The target is an ACB (acyl-CoA-binding) domain-containing protein from Bacteroidota, possibly represented here by a single domain.

Target sequence: MDKKVLHKEFEDAFRRVSNSSQEFPPDVLLQFYALYKQATQKNTFSHNEGEHELVSAFKINALLQVKGMTEDEAMEAYVEAAKKYL

The site is mostly helical. It includes a stretch from K8 to N19, a largely hydrophobic surface from L29 to K37, and neighbouring loops. The binder is an antibody Fv.

Starting design: VH: EVQLLESGGGLVQPGGSLRLSCAASGFTFGLDLMSWVRQAPGKGLEWVSSIITLDGDAYYADSVKGRFTISRDNSKNTLYLQMNSLRAEDTAVYYCARKPFLGVGAENNSLVWGQGTTVTVSS VL: QAVLTQPASLSASPGASASLTCTLRSGVSVGDFDIYWYQQKPGSPPQYLLRYDSDSDKQQGSGVPSRFSGSKDASANAGILLISGLQSEDEADYYCMIQHGMTAVFGGGTKLTVL

This is the structural model for those sequences.
């Protein structure tokens, strides 16, 4: 698969999801979040103010579910999730 | 109704520090992209920094990297900008802005701006 | 080499239309971005007007009159804000913006004068 085509499809899917007015279930939102993070491999210099105990656990679990995907695999999975839920 | 209220601006000498706050109401921080945008006197808008409120991932304009730190406290529904090593060119009105990160929690996917807080860096 | 270029000023008559352009630099295609538009009156914060990606994916800001509309001109590599039926209250500065991932870039702004 041509990486330029995949990257464009991923960017388009992200824009469509970001522009959607749908209220996705929480697990779907965390799936989009985790796939986006895996696809972009952004290392973050996170500022945790200490008020994130349960939220941090949900975030960690979502990231673990996609851990091991390559960037391209995560982009493909993101595009497929967008087709499924939009 | 989503509302954003900035505070913490003031007069500071070059090399000094200041911390801005933005209190949010009408929504609870979740998967939001919160941003600081500034406008120097008589000039246009300049994006400064953004943060994803869920995980704290932060992004900075090159002009402020290493000097400014964006953060949030989700329990207080408040966004912060710590500004260190201030320079005269940092003089501006600083606006807080919100955009839903994944189209979630936004009433109409609208961009919302606060009223701004003025920072003056002068000897 | 600014990423977004807007003319500094534009004048138009009441009742006429104004077409405000936001040109992306070479190598950055207008087709790849949502174009956001903001209005700012003196002494006030910017106000969101609208977003345009395509006729099927666009958004009007809350309370923004339908005489404000967005479009793209691919041959000019530009986003367009059209204001029809100009009124004196439309006199303001207008900014375009694009977002790439989590970063954003504003145009320099256009001062619209209605006379």
């Amino acid at each position: 698969m041509d990486k330029k085509v995949l990257h464009k499809e991923f960017e388009d899917a992200f824009r469509r999801v970001s522009n959607s007015s749908q209220e996705f279930p929480p697990d779907v939102l965390l799936q989009f979040y985790a796939l986006y993070k895996q696809a972009t491999q952004k290392n973050t210099f996170s500022h945790n103010e200490g008020e994130h105990e349960l939220v941090s656990a949900f975030k960690i679990n979502a990231l673990l579910q996609v851990k091991g995907m390559t960037e391209d695999e995560a982009m493909e999975a993101y595009v497929e999730a967008a087709k499924k839920y939009l | 109704e989503v509302q954003l209220l900035e505070s913490g601006g003031g007069l500071v000498q070059p090399g000094g520090s200041l911390r801005l706050s933005c209190a949010a109401s009408g929504f609870t921080f979740g998967l939001d992209l919160m941003s600081w945008v500034r406008q120097a006197p008589g000039k246009g808008l300049e994006w400064v920094s953004s943060i994803i409120t869920l995980d704290g991932d932060a992004y900075y304009a090159d002009s402020v990297k290493g000097r400014f730190t964006i953060s949030r406290d989700n329990s207080k529904n408040t966004l912060y900008l710590q500004m260190n090593s201030l320079r005269a060119e940092d003089t501006a009105v600083y606006y807080c802005a919100r955009k839903p990160f994944l189209g979630v929690g936004a009433e109409n996917n609208s961009l919302v701006w606060g009223q701004g807080t003025t920072v003056t860096v002068s000897s | 080499q600014a990423v977004l270029t807007q003319p500094a000023s534009l004048s138009a008559s009441p009742g006429a239309s104004a077409s405000l352009t936001c040109t992306l630099r070479s190598g950055v295609s207008v087709g790849d971005f949502d174009i956001y538009w903001y209005q700012q009156k003196p002494g006030s914060p910017p106000q969101y007007l609208l977003r345009y990606d395509s006729d099927s994916d666009k958004q009007q800001g809350s309370g923004v009159p339908s005489r404000f509309s967005g479009s793209k001109d691919a041959s000019a590599n530009a986003g367009i804000l059209l204001i029809s039926g100009l009124q004196s209250e439309d006199e303001a500065d207008y900014y375009c913006m694009i977002q790439h991932g989590m970063t954003a870039v504003f145009g320099g702004g256009t001062k619209l004068t209605v006379l």

Binder residues carry the prefix VH or VL, and unprefixed residues belong to the target. Numbering runs sequentially along each chain and follows no antibody scheme. All structures and outcomes are computed, and none is confirmed by experiment. Each mutant is built from and compared with the best design so far.

## Mutant 1

VH L54→R/VH F101→W is predicted to be strongly deleterious. In the starting design, VH L54 in CDR-H2 rests against Y33, while VH F101 in CDR-H3 contacts F14 and Y36 and hydrogen-bonds through its backbone to S18. The mutant cannot be placed reliably on the target, so contacts do not show which larger side chain is responsible. The starting design is retained.

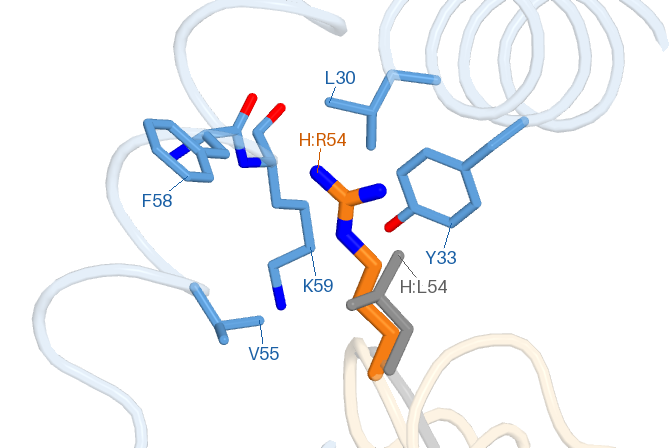
VH L54→R, overlaid on the earlier pose near Y33 and K59, with the old side chain gray, the new one orange and target residues blue. These views use one predicted model apiece and draw its polar contacts as dashes; the text counts only contacts that most of the models share.

## Mutant 2

With VL D53→W, predicted affinity increases. This CDR-L2 position exchanges a salt bridge to R15 for packing against the same arginine. An indole offers a broad face to an arginine side chain, which may outweigh the lost charge pair. The mutation is carried forward.

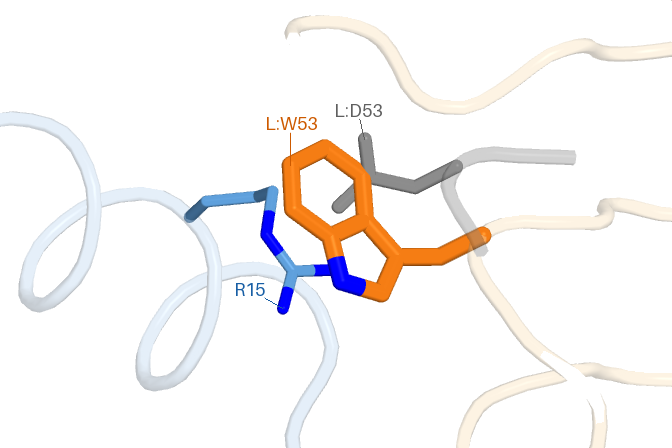
VL D53→W beside target R15.

## Mutant 3

VL M102→E is predicted to be neutral and is not kept. Glutamate in CDR-L3 preserves the methionine's packing against Y36 and adds a hydrogen bond to it. Elsewhere, VH N109 loses its contacts with N19, possibly offsetting the gain.

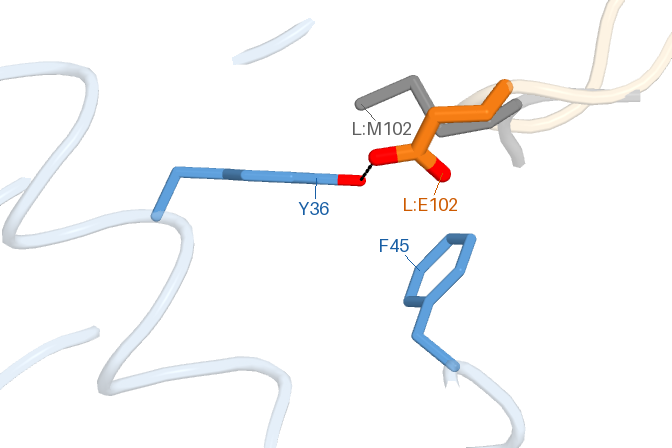
VL M102→E near Y36 and F45, with the old binder overlaid on the new pose.

## Mutant 4

VH L31→N/VH D57→Y lowers predicted affinity and is discarded. In CDR-H1, the polar asparagine gives up the leucine's hydrophobic contact with L29. In CDR-H2, tyrosine only grazes K37, where aspartate forms a salt bridge. VH N109 also stops packing against N19, and any of these losses could contribute.

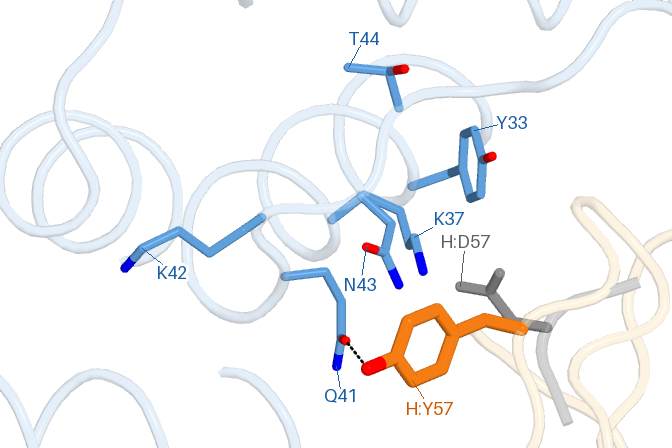
VH D57→Y near Y33, K37 and K42.

## Mutant 5

VH D55→G/VH L102→I is predicted to destabilize the complex. VH D55 in CDR-H2 packs and hydrogen-bonds with Y33 and pairs with K37, whereas glycine scarcely reaches Y33 and K59. Isoleucine in CDR-H3 keeps the leucine's contacts with V17, L29 and F32 and adds F24. VH L54 trades Y33 packing for a backbone hydrogen bond to K59, and VH N109 releases N19. The losses around Y33 are a plausible cause, though the mutations are not separated. Neither is kept.

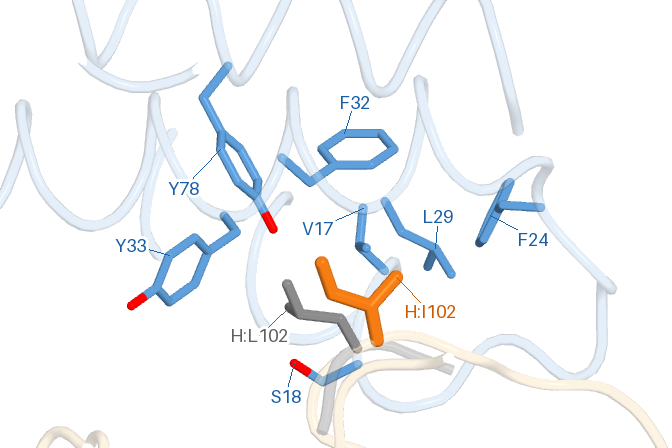
VH L102→I among V17, F24, L29 and F32.

## Mutant 6

For VH D55→E/VH Y59→T, both in CDR-H2, predicted affinity is essentially unchanged. Glutamate lacks the aspartate's polar bonds to Y33 and K37, but lies against Y33, K37, F45 and K59 and hydrogen-bonds to the S46 backbone. Threonine retains little of the tyrosine's contact with K42. VH D57 gains a hydrogen bond to Y33, while VL M102 leaves Y36. Gains and losses appear to balance, and the pair is not adopted.

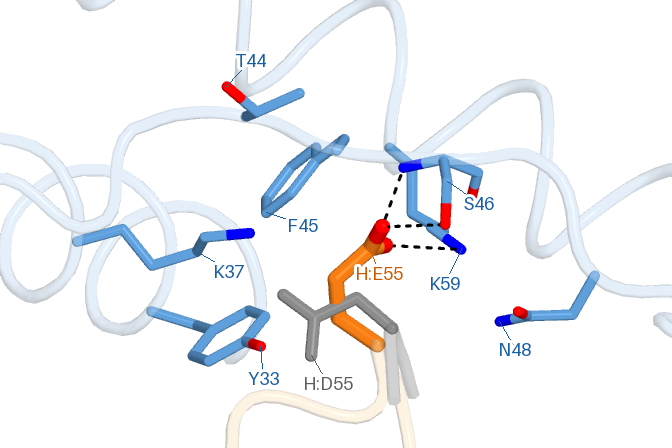
VH D55→E with Y33, K37, F45, S46 and K59.

## Mutant 7

VL Y36→H is predicted to be harmless. This CDR-L1 tyrosine only brushes N19, and histidine makes no lasting contact, so there may be little to lose. VH N109 gives up its hydrogen bond to the N19 backbone without evident cost. The tyrosine stays.

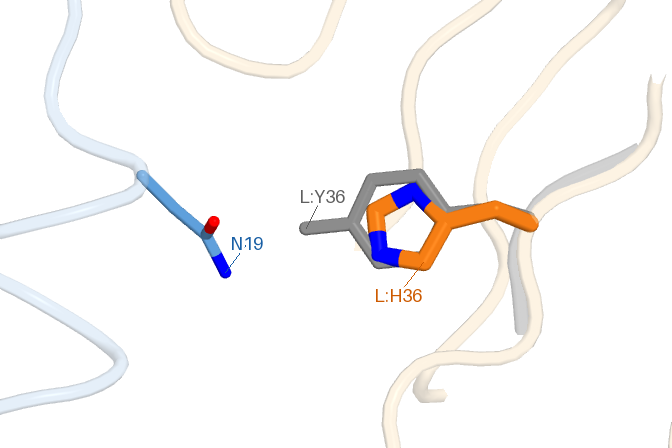
VL Y36→H near target N19.

## Mutant 8

VH N109→G leaves predicted affinity about the same. Removing this CDR-H3 side chain ends its packing against N19 and its hydrogen bond to that residue's backbone. The adjacent VH N108 takes over both contacts, which probably explains the tolerance. The best design so far is unchanged.

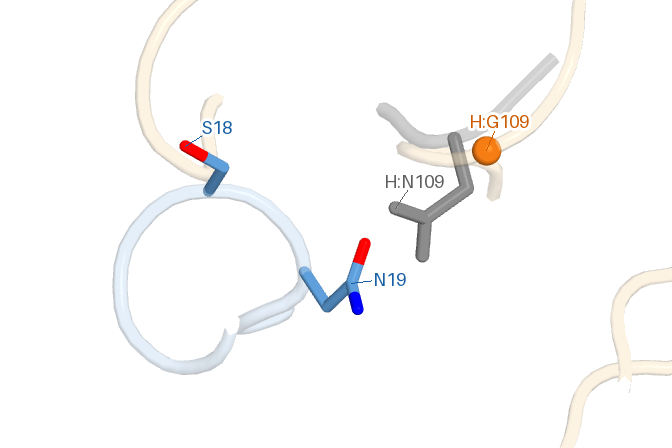
VH N109→G beside S18 and N19.

## Mutant 9

VH N108→L/VL R51→S is predicted to be harmful and is dropped. Leucine in CDR-H3 cannot reproduce the asparagine's hydrogen bond to the S20 backbone and only skims S21. In the framework, serine removes a positive charge close to R15 but also the arginine's packing against N19. VH N109 loses its N19 packing too, suggesting that lost contacts outweigh any relief of repulsion.

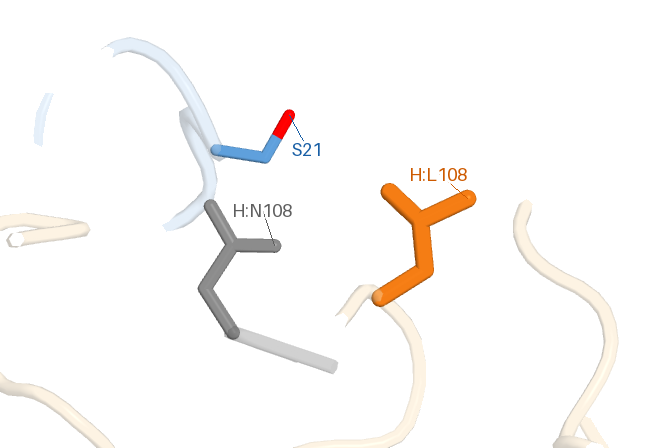
VH N108→L near S21, with the old binder overlaid on the new pose.

## Mutant 10

With VL D57→K, predicted affinity decreases sharply. The CDR-L2 aspartate forms a salt bridge with R15, and lysine would bring a like charge to that spot. Repulsion is a reasonable inference, but the mutant yields no dependable model of the complex to confirm it. The aspartate is retained.

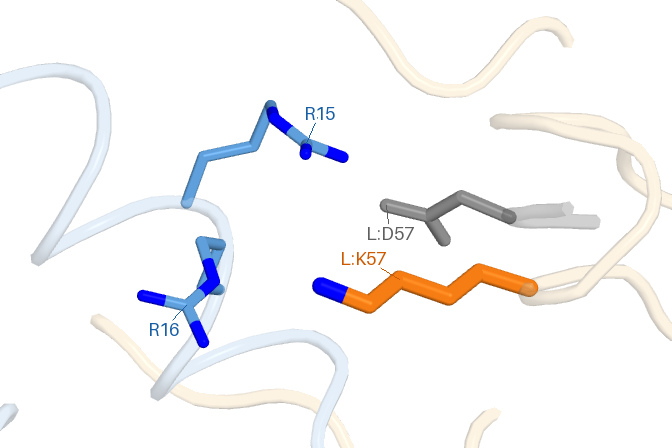
VL D57→K overlaid on the earlier pose, near R15 and R16.

## Mutant 11

VH S110→G/VL G101→F is predicted to stabilize the complex. Neither original residue makes steady contact with the target, nor does the new glycine in CDR-H3. The CDR-L3 phenylalanine, however, settles against F10, E11, F14 and Y36, and VH Y59 gains a hydrogen bond to Y36. Covering this aromatic patch is a likely explanation, although an effect of glycine on loop shape cannot be excluded. Both mutations are carried forward.

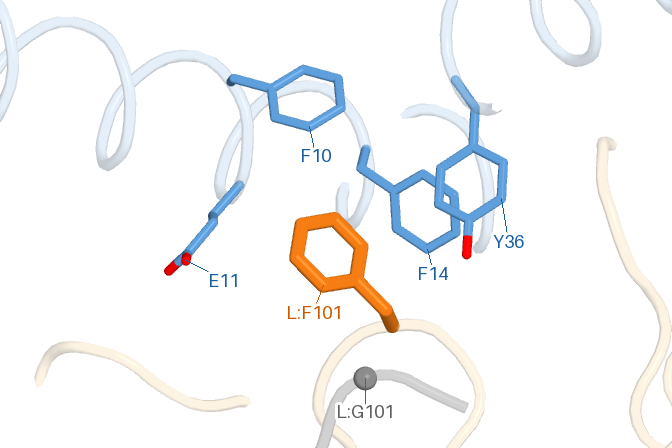
VL G101→F with F10, E11, F14 and Y36.

## Mutant 12

VH D57→F is predicted to be neutral and is not adopted. The CDR-H2 salt bridge to K37 gives way to packing against K42. That bridge therefore seems replaceable, which hints that VH L31→N contributes to the result of mutant 4, although the background and aromatic residue differ.

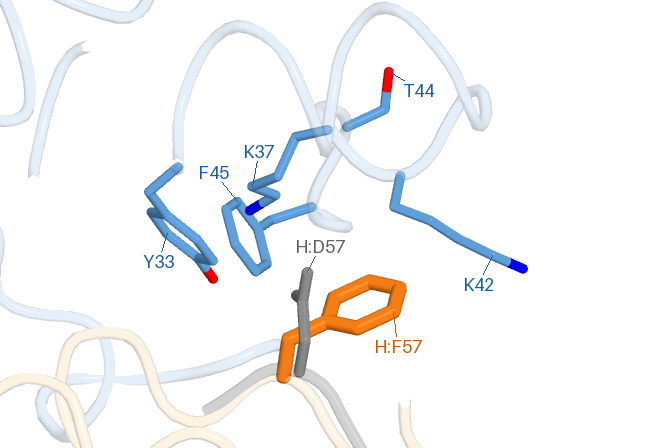
VH D57→F near K37, K42 and F45.

## Mutant 13

For VH L102→Y/VL W53→D, predicted affinity is higher, and the pair is kept. At this stage the CDR-H3 leucine contacts V17, F32 and Y33, and the larger tyrosine also reaches F14 and L29. The restored VL D53 again forms a salt bridge with R15 in place of tryptophan packing.

The surrounding contacts shift as well. VH K99 gains a hydrogen bond to N19, and the VL D32 backbone gains one to R15. R15 loses its packing with VL D34, its salt bridge to VL D57 and its proximity to the like-charged VL R51. Since mutant 2 favors tryptophan over aspartate, fuller hydrophobic packing by tyrosine may drive the gain, but that mutation is never tested alone.

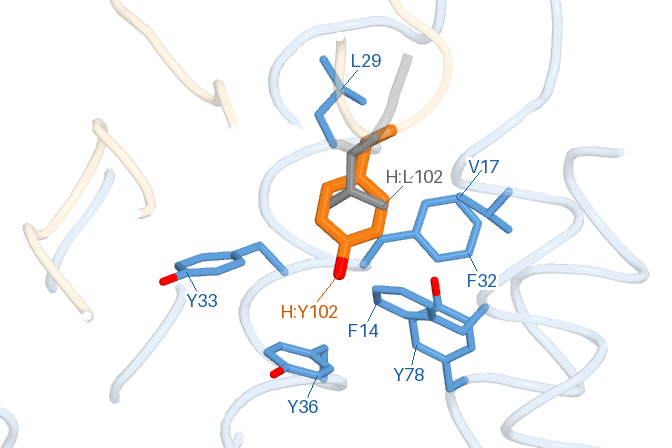
VH L102→Y among F14, V17, L29, F32 and Y33.

## Mutant 14

VH G56→S/VL D57→Q has no appreciable effect on predicted affinity. In CDR-H2, serine hydrogen-bonds to N48 in place of the glycine backbone, and the VH L54 backbone adds another such bond. VL D57 now only grazes R16, and glutamine packs against it. With its R15 salt bridge already gone, this position appears not to need a negative charge. Neither mutation is kept.

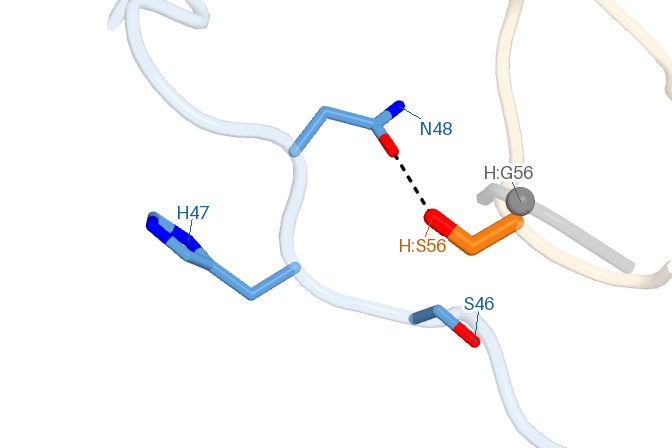
VH G56→S near S46, H47 and N48, with the old binder overlaid on the new pose.

## Mutant 15

VL D34→E/VL R51→Y is predicted to destabilize the complex greatly and is discarded. Glutamate in CDR-L1 preserves the salt bridge to R15 and the hydrogen bond to N19, and adds packing against R15. The framework tyrosine keeps little of the arginine's contact with N19, and VH N109 loses its packing there. This resembles mutant 9, but the contacts do not account for so large an effect.

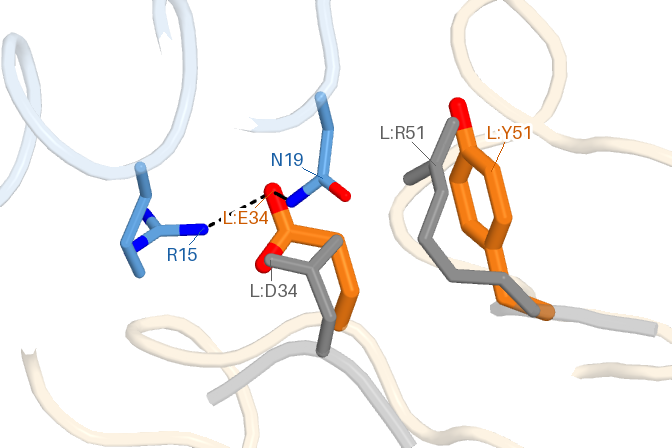
VL D34→E/VL R51→Y beside R15 and N19.

## Mutant 16

VH D55→F is predicted to be deleterious and is not kept. Phenylalanine lies against L30, Y33 and K59 but forfeits the hydrogen bonds to Y33 and N48 and the salt bridge to K37. VH L31, VH I52 and VH L54 all lose contact with Y33, suggesting that the bulky ring disrupts its neighbours as well as removing polar bonds.

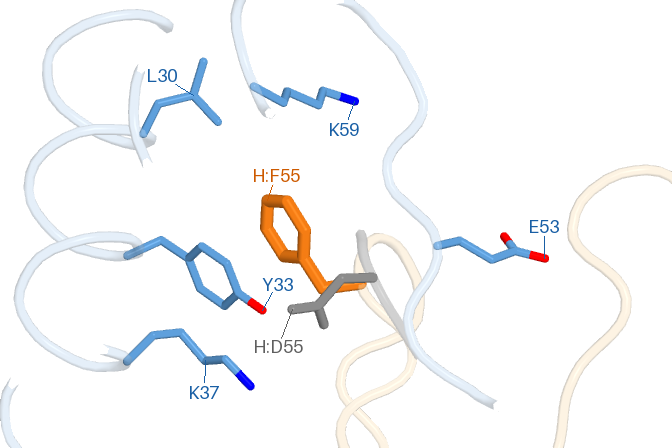
VH D55→F near L30, Y33, K37 and K59.

## Final design and target preferences

Mutant 13 is the best design overall, with much higher predicted affinity than the start and a confidently modelled interface. Its net mutations are VH L102→Y/VH S110→G/VL G101→F.

Final design: VH: EVQLLESGGGLVQPGGSLRLSCAASGFTFGLDLMSWVRQAPGKGLEWVSSIITLDGDAYYADSVKGRFTISRDNSKNTLYLQMNSLRAEDTAVYYCARKPFYGVGAENNGLVWGQGTTVTVSS VL: QAVLTQPASLSASPGASASLTCTLRSGVSVGDFDIYWYQQKPGSPPQYLLRYDSDSDKQQGSGVPSRFSGSKDASANAGILLISGLQSEDEADYYCMIQHFMTAVFGGGTKLTVL

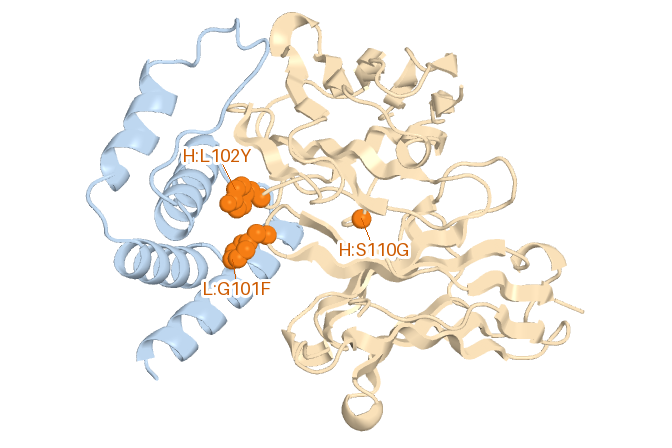
The final complex, with the target pale blue, the binder pale orange and side chains that differ from the start as orange spheres.

The predictions favor aromatic side chains over the target's hydrophobic helical surface. VH Y102 spans F14, V17, L29, F32 and Y33, while VL F101 covers F10, F14 and Y36, though each enters alongside another mutation. VH F101, VH L31 and VH L54 supply further nonpolar packing.

Around this core, the predictions favor polar contacts. VH position 55 suits an acidic residue near Y33 and K37, with aspartate retained and glutamate tolerated in a double mutant. VL D32 pairs with K8, and VL D34 and VL D53 pair with R15, although tryptophan also suits VL position 53. VL R51, VH K99 and VH N109 help surround N19. VH positions 57 and 109 and VL positions 36 and 102 each tolerate the single substitution tried.

The predictions argue against phenylalanine at VH position 55 and lysine at VL position 57, near R15 and R16. With less certainty, because the evidence comes from double mutants, they also disfavor replacing VL R51, making VH L31 polar, removing the VH D55 side chain, or enlarging VH L54 and VH F101 together.